# Side chains at the interface of a minibinder and a Clostridium toxin

Our target was a Clostridium toxin of the RelE/ParE family, part of a type II toxin-antitoxin system. Its site combined one face of a helix, the neighboring loops and a stretch of strand.

The target sequence: MKKTILLTHGVSNALQNKEIYEFDLQLQLFKFLENNWGDLCQEDTELQNSLIKEVDAKLHNRFMGVYKLMKNIEIWIMSEYDYTIDTLIITVLFPHEY

The starting design, a helical minibinder of 79 residues: QNFLLEAMDAVDKYPPAFELLKKKFDEGEKELLDLREELKSFPDKGEAERRFEEAMQKLDAKFLAVKAEAEALVAAANQ

Here is the predicted structure of the unmutated complex.
């Protein structure tokens, strides 16, 4: 299974304009890849943690983390498995881009 | 502009490089959080923000070297 990380146009532009930093995004990506969902509410955190333990549930569900960058800017990181290309698509976005 | 993401894909597949990069990022995060806490009591809030922004910029620049180190580990493993 391949992994692909995508940035929305909003996030990509913010990086280019130095409104946010690659280091800060990478910190949150590490948390997401380690199944740390950040500030995700407790109910959804518990659900996602239970789904991660089951292989089929992991592939059939979307996963989401909510994170606050150092400058108090909120981002979301969301994953979804695309079975047509055997790839886990991980997208970094601002909440207003959802 | 996806340099970070391309480097991460290769590093994510090689645990020693992933762990090196993660360790360096955790150290950087602690440095910034400690600085932010110190600056909360700084009288000039504009100067405090400027100092924090400068630290962010320096750490972001330092990260390029850390990424290169992790990429070198991946390259060495493929020899």
């Amino acid at each position: 299974m391949k992994k692909t990380i995508l940035l929305t146009h909003g996030v990509s532009n913010a990086l280019q304009n130095k409104e946010i930093y690659e280091f800060d995004l990478q910190l949150q990506l590490f948390k997401f890849l380690e199944n740390n969902w950040g500030d995700l509410c407790q109910e959804d955190t518990e659900l996602q943690n239970s789904l991660i333990k089951e292989v089929d549930a992991k592939l059939h569900n979307r996963f989401m983390g909510v994170y606050k960058l150092m400058k108090n800017i909120e981002i979301w990181i969301m994953s979804e498995y695309d079975y047509t290309i055997d790839t886990l698509i991980i997208t970094v976005l601002f909440p207003h881009e959802y | 502009q996806n340099f970070l993401l391309e480097a991460m894909d290769a590093v994510d597949k090689y645990p020693p490089a992933f762990e090196l990069l993660k360790k360096k990022f955790d150290e950087g995060e602690k440095e910034l959080l400690d600085l932010r806490e110190e600056l909360k009591s700084f009288p000039d809030k504009g100067e405090a923000e400027r100092r924090f922004e400068e630290a962010m910029q320096k750490l972001d620049a330092k990260f390029l070297a850390v990424k290169a180190e992790a990429e070198a580990l991946v390259a060495a493993a493929n020899q």

On the target, Phe23, Leu27 and Phe30 lined the helix, while loops supplied Tyr21, Met70 and Lys71. Nothing here rests on measurement; every structure and every effect was predicted. Each variant was made from the best design so far, which we will call the baseline, and compared with it.

## Glu29Arg

Looking at Glu29Arg, in the binder's second helix, the predicted binding verdict was unfavorable. Glutamate had rested against target Leu27 and Met70. Arginine kept only Leu27, and binder Phe25 lost target Phe23. A positive charge may have been unwelcome near target Lys31.

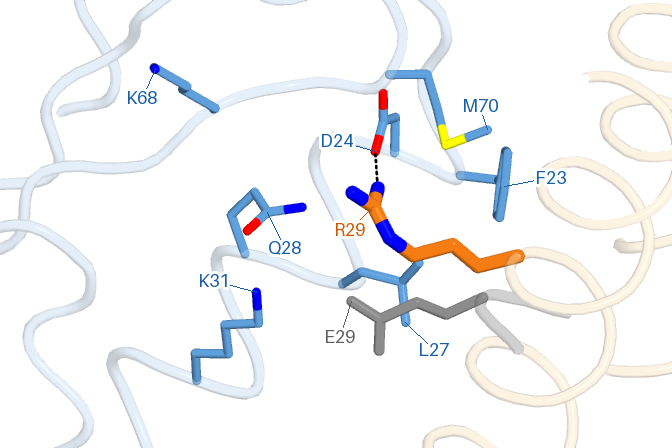
Glu29Arg, with the old side chain in gray, the new one in orange, and target residues including Leu27, Lys31 and Met70 in blue. Only one of the repeated predictions is pictured each time, with dashes for its possible hydrogen bonds; the discussion ignores those that don't recur across predictions.

## Leu59Glu

Leu59Glu, in the third helix, probably made no difference to predicted binding. Both side chains lay against target Phe23, so this contact apparently did not require leucine. The baseline stayed as it was.

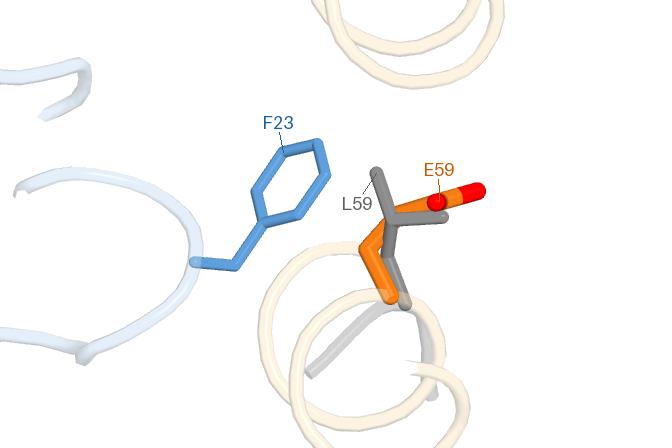
Leu59Glu beside target Phe23.

## Glu53Ile

The computed binding outcome for Glu53Ile, against the baseline, was a large loss. This third-helix glutamate had leaned on target Tyr21, hydrogen-bonded to it and formed a salt bridge with target Lys71. Isoleucine could supply neither polar interaction, a plausible cause, although the variant gave no reliable pose to inspect.

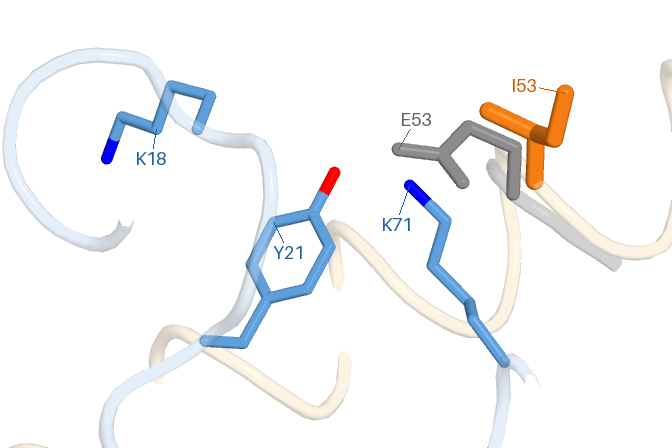
Glu53Ile laid onto the earlier design's pose, with target Lys18, Tyr21 and Lys71.

## Glu29Leu and Arg36Val

Predicted affinity for Glu29Leu with Arg36Val was severely compromised. In the second helix, Glu29 had touched target Leu27 and Met70, while Arg36 had hydrogen-bonded to that methionine's backbone, something a valine side chain cannot do. The complex could not be modelled with confidence, and the blame could not be divided between the mutations.

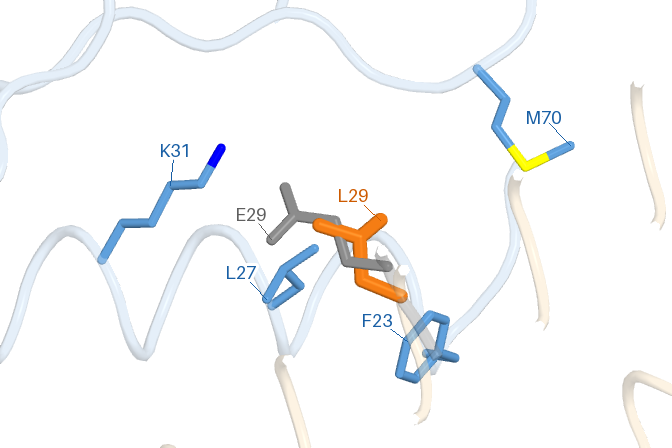
Glu29Leu with target Phe23, Leu27, Lys31 and Met70.

## Met8His and Glu29Trp

For Met8His with Glu29Trp, the modelled binding verdict was strongly unfavorable. In the first helix, methionine had grazed target Gln26, whereas histidine met target Leu33 and hydrogen-bonded to its backbone. Tryptophan kept target Leu27 and Met70 and added Phe23 and Asp24, but binder Asp12 lost its salt bridge to target Lys3. Extra contacts, then, did not guarantee a better design.

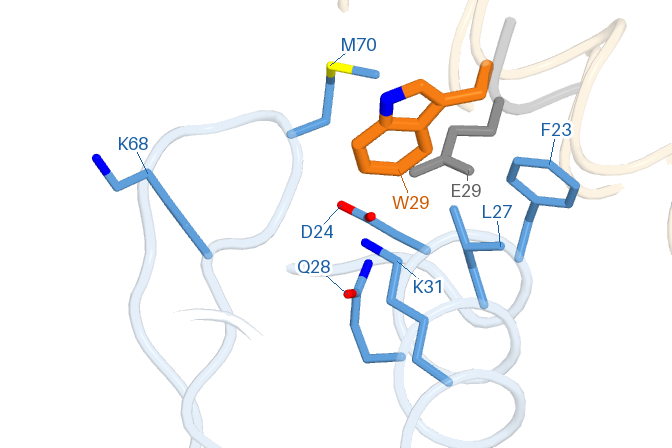
Glu29Trp among target residues including Phe23, Asp24, Leu27 and Met70.

## Phe18Val and Lys22Tyr

Phe18Val with Lys22Tyr was predicted to impair binding greatly. Both original second-helix residues had covered target Phe30, and the lysine had also paired with target Glu34. No dependable pose emerged, so lost coverage and lost charge pairing remained only possible explanations.

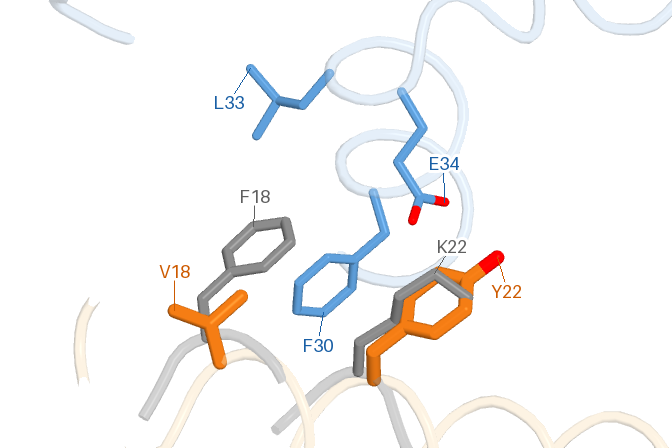
Phe18Val and Lys22Tyr laid onto the earlier design's pose, with target Phe30, Leu33 and Glu34.

## Phe18Arg

The predicted binding outcome for Phe18Arg, relative to the baseline, was a gain. Arginine only brushed target Phe30, where phenylalanine had packed, and binder Lys22 stopped resting on target Glu34. Elsewhere, binder Leu5 reached target Thr4, and binder Asp60 settled against target Glu22. These scattered changes offered no clear explanation. Phe18Arg was carried forward.

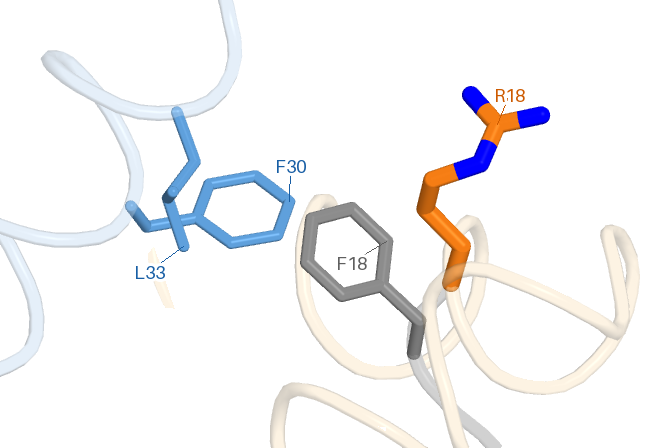
Phe18Arg with target Phe30 and Leu33.

## Asp60Asn

Expected affinity for Asp60Asn was compromised. From the third helix, aspartate had hydrogen-bonded to the backbone of target Glu22 and Phe23. Asparagine kept only the Phe23 bond, and its packing moved from target Tyr21 and Glu22 to Tyr21 and Phe23. Binder Leu4 and Leu5 also lost contacts. The missing backbone bond may have been the cost.

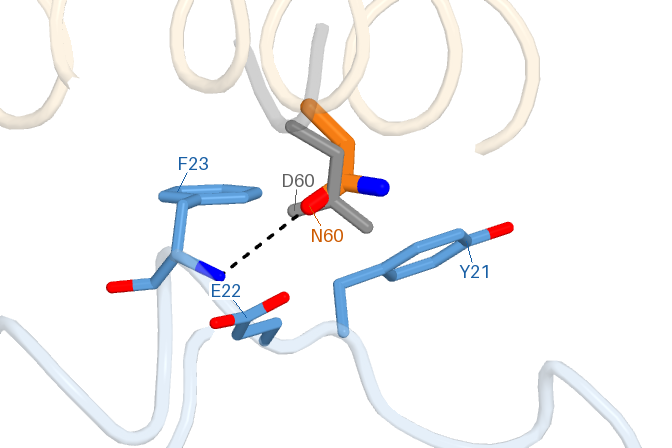
Asp60Asn with target Tyr21, Glu22 and Phe23.

## Lys24Asn

Looking at Lys24Asn, in the second helix, the computed binding verdict was favorable. Neither side chain did more than skim target Phe23, but the pose shifted. Binder Asn2 met target Leu6 and Leu7, and binder Phe3 made a backbone-to-backbone hydrogen bond with that Leu7, while binder Leu4, Leu5 and Met8 gave up contacts. The benefit was therefore probably indirect. Lys24Asn joined the baseline.

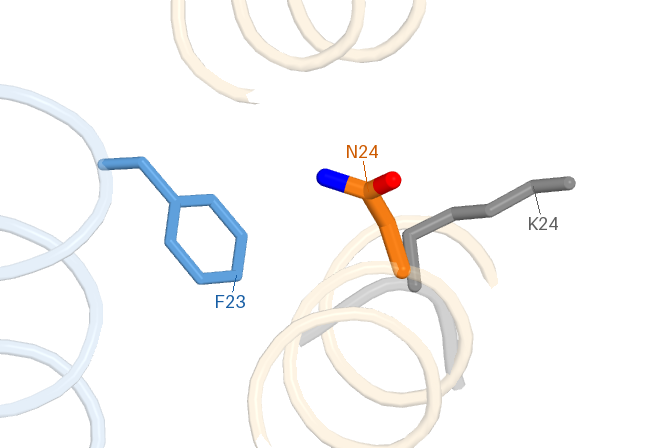
Lys24Asn with target Phe23.

## Glu29Met

Glu29Met probably impaired binding, according to the prediction. In this baseline, glutamate touched target Leu27 and formed a salt bridge with target Lys31. Methionine kept Leu27 and reached target Met70, which also gained binder Met56 and lost binder Leu33. Nonpolar contact apparently could not repay the missing salt bridge.

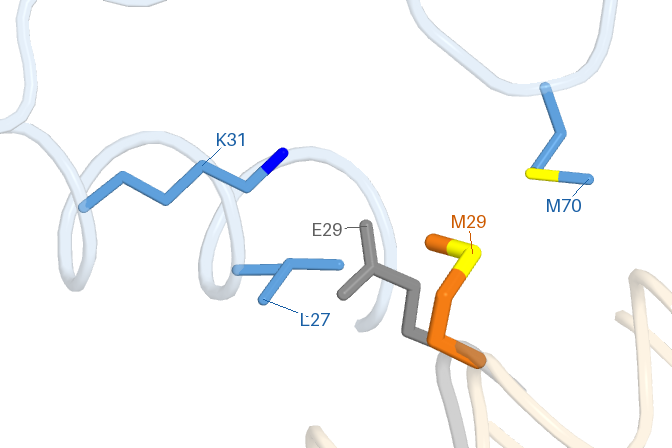
Glu29Met with target Leu27, Lys31 and Met70.

## Leu59Val and Asp60Asn

The modelled binding outcome for Leu59Val with Asp60Asn, against the baseline, was a gain. Valine kept leucine's contact with target Phe23, and this time asparagine preserved the backbone bonds to both target Glu22 and Phe23. Binder Asn60 and Phe63 came to rest on that Phe23, and binder Glu29 and Met56 on target Met70.

Perhaps a smaller neighbor let asparagine sit better, but the baseline had also changed since Asp60Asn was tried alone, so neither mutation could take the credit. Both were carried forward.

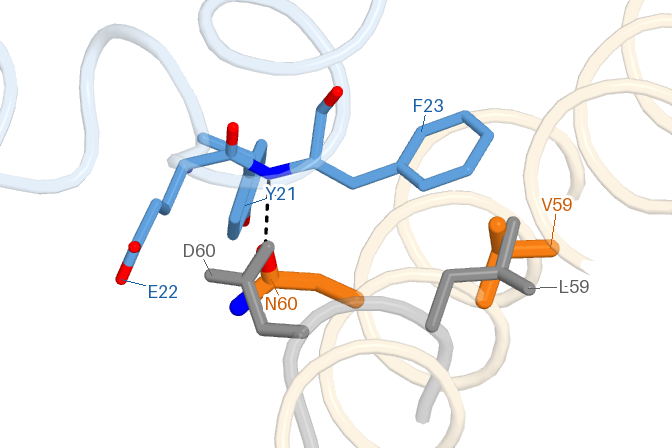
Leu59Val and Asp60Asn with target Tyr21, Glu22 and Phe23.

## Gln1Gly

Predicted affinity for Gln1Gly was essentially unaltered. Glutamine, at the binder's tip, had touched target Leu6, while glycine found no lasting partner. That contact seemed dispensable, and the mutation was not kept.

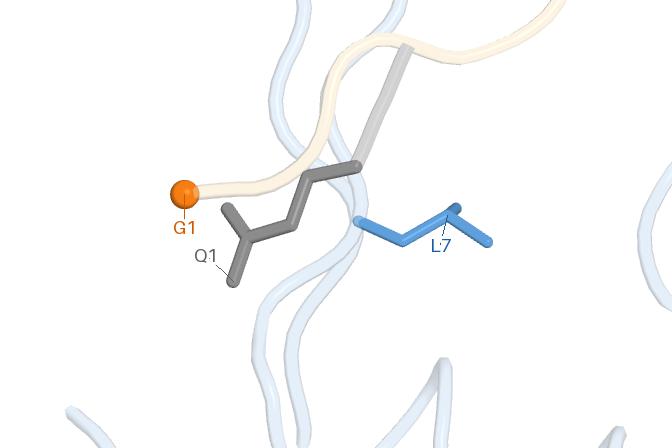
Gln1Gly near target Leu7, with the old binder laid onto the new pose.

## Phe25Ile and Phe63Ser

For Phe25Ile with Phe63Ser, the predicted binding verdict was unfavorable. In the second helix, isoleucine retained target Phe23, Gln26, Leu27 and Phe30. In the third, Phe63 had spanned target Glu22, Phe23 and Gln26, but serine reached only Phe23. Binder Asp9 lost its salt bridge to target Lys3, although binder Met8, Leu21 and Lys22 gained contacts. Either mutation could have contributed.

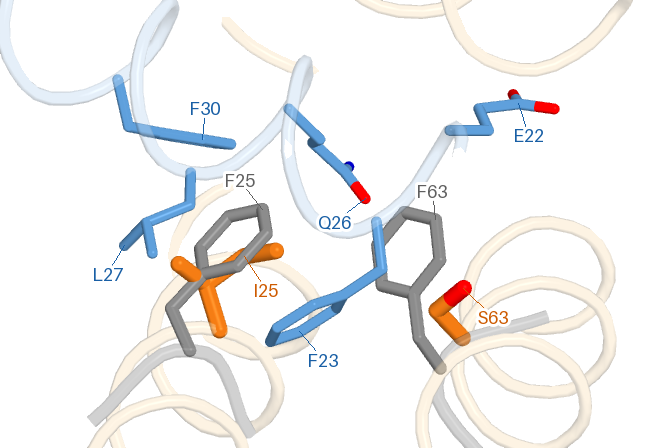
Phe25Ile and Phe63Ser with target Glu22, Phe23, Gln26, Leu27 and Phe30.

## Glu29Ile

Glu29Ile was expected to impair binding severely. Isoleucine held on to target Leu27 but gave up target Met70 and the salt bridge to target Lys31, and binder Leu32 lost target Phe23. As with the other replacements here, removing the acid probably hurt, and the short, branched shape may have added to the cost.

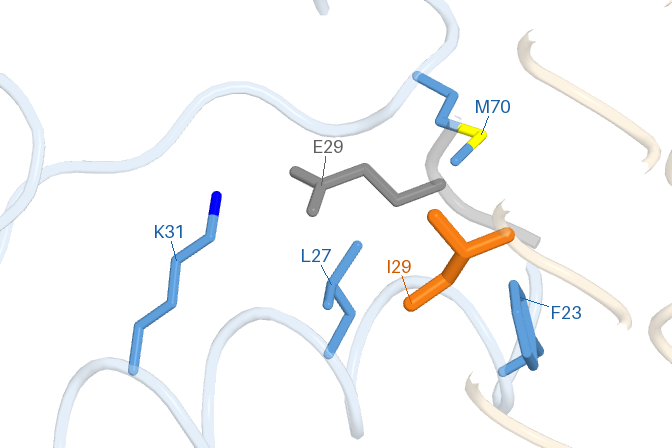
Glu29Ile with target Phe23, Leu27, Lys31 and Met70.

## Leu5Val and Gln57Lys

The computed binding outcome for Leu5Val with Gln57Lys, compared with the baseline, was a wash. In the first helix, valine sat against target Ile5, which leucine had hardly reached, and binder Met8 joined it there. In the third, lysine lay on target Tyr21 as glutamine had. Neither mutation was kept.

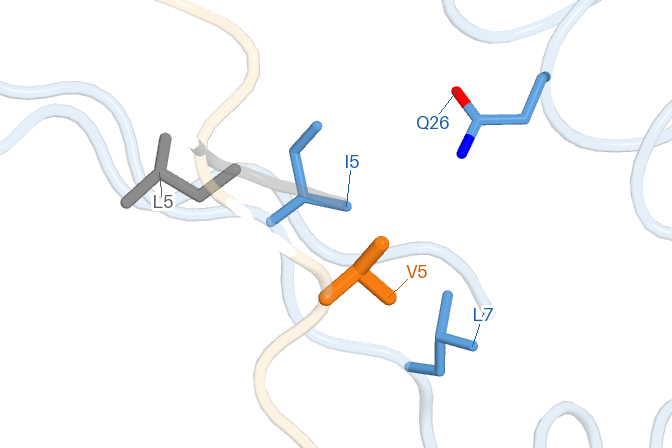
Leu5Val with target Ile5, Leu7 and Gln26, the old binder laid onto the new pose.

## Gln57Arg

Modelled affinity for Gln57Arg was about unaltered, and the baseline stood. Arginine also rested on target Tyr21, suggesting that several long polar side chains could provide this contact.

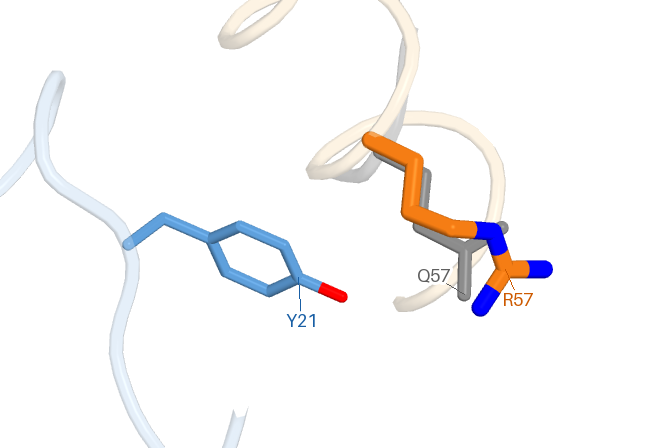
Gln57Arg beside target Tyr21.

## Phe63Ile

Looking at Phe63Ile, the predicted binding verdict was strongly unfavorable. Isoleucine kept target Phe23 but lost Glu22 and Gln26. Farther away, binder Asp9 parted from target Lys3, and binder Arg18 lost the contacts it had by then made with target Phe30 and Glu34, although binder Lys22 paired with Glu34 instead. The broad ring may have helped seat the whole binder.

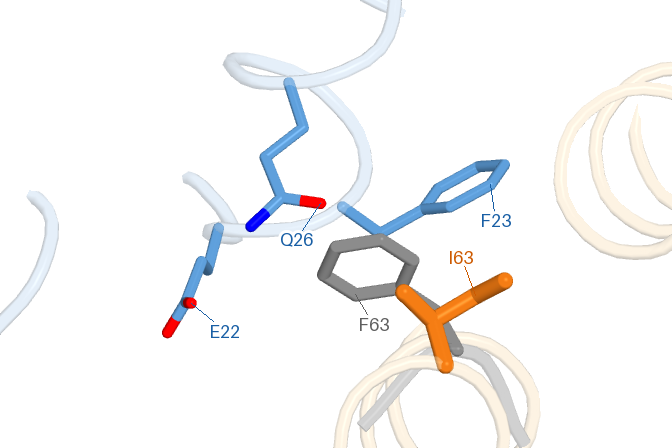
Phe63Ile with target Glu22, Phe23 and Gln26.

## Phe63Val

Phe63Val probably impaired binding, and the predicted loss was large. Valine likewise touched only target Phe23. Target Glu22 lost its backbone bond to binder Asn60 and its salt bridge to binder Lys67. Binder Arg18 left target Phe30, while binder Met8 gained target Leu33. Again, a smaller side chain seemed unable to stand in for the ring.

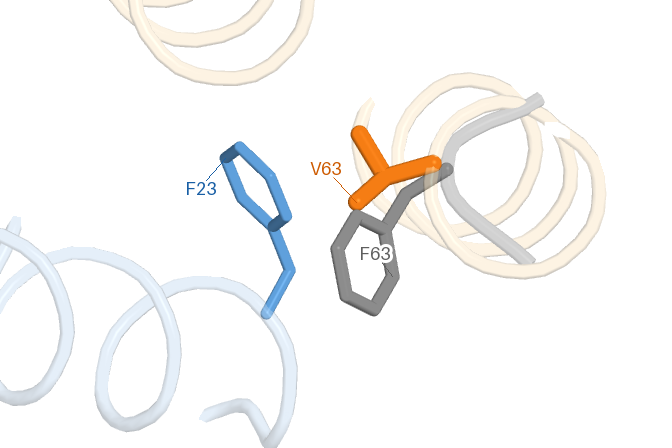
Phe63Val beside target Phe23, with the old binder laid onto the new pose.

## Phe18Arg, Lys24Asn, Leu59Val and Asp60Asn together

The best design carried these four mutations. It was predicted to bind far better than the start, and its interface was modelled with confidence.

Its sequence: QNFLLEAMDAVDKYPPARELLKKNFDEGEKELLDLREELKSFPDKGEAERRFEEAMQKVNAKFLAVKAEAEALVAAANQ

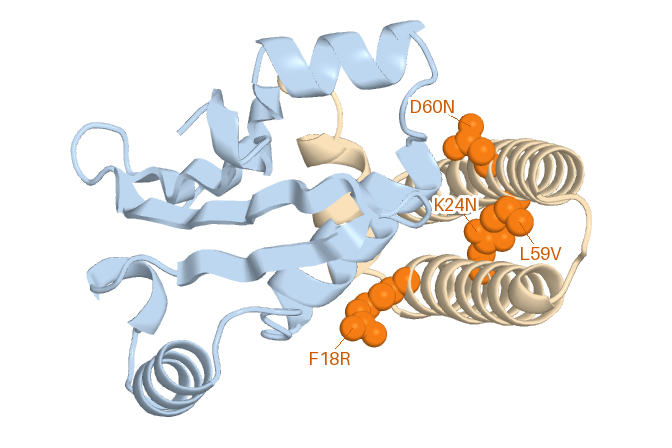
The whole final complex, with the target in pale blue, the binder in pale orange and the side chains that differ from the start as orange spheres.

So what did this target want from a binder? The predictions favored nonpolar cover for its helix and for its Met70. Binder Phe25 and Phe63 lay on the helix, while binder Leu32, Leu33, Phe52 and Met56 surrounded the methionine. Binder position 63 did best with its aromatic ring, and small branched replacements were costly.

Around that core, the predictions favored specific polar partners: glutamate at binder position 29 for target Lys31, and glutamate at 53 for target Tyr21 and Lys71. The best design also held the target's backbone through Arg36 and Asn60, the latter favored only in a variant that also had Val59. Arginine at binder position 18 and asparagine at 24 helped for less obvious reasons, while positions 1, 5, 57 and 59 tolerated the changes tried. Above all, the predictions argued against shrinking binder Phe63 or trading the two paired glutamates for nonpolar side chains, even when the trade added contacts.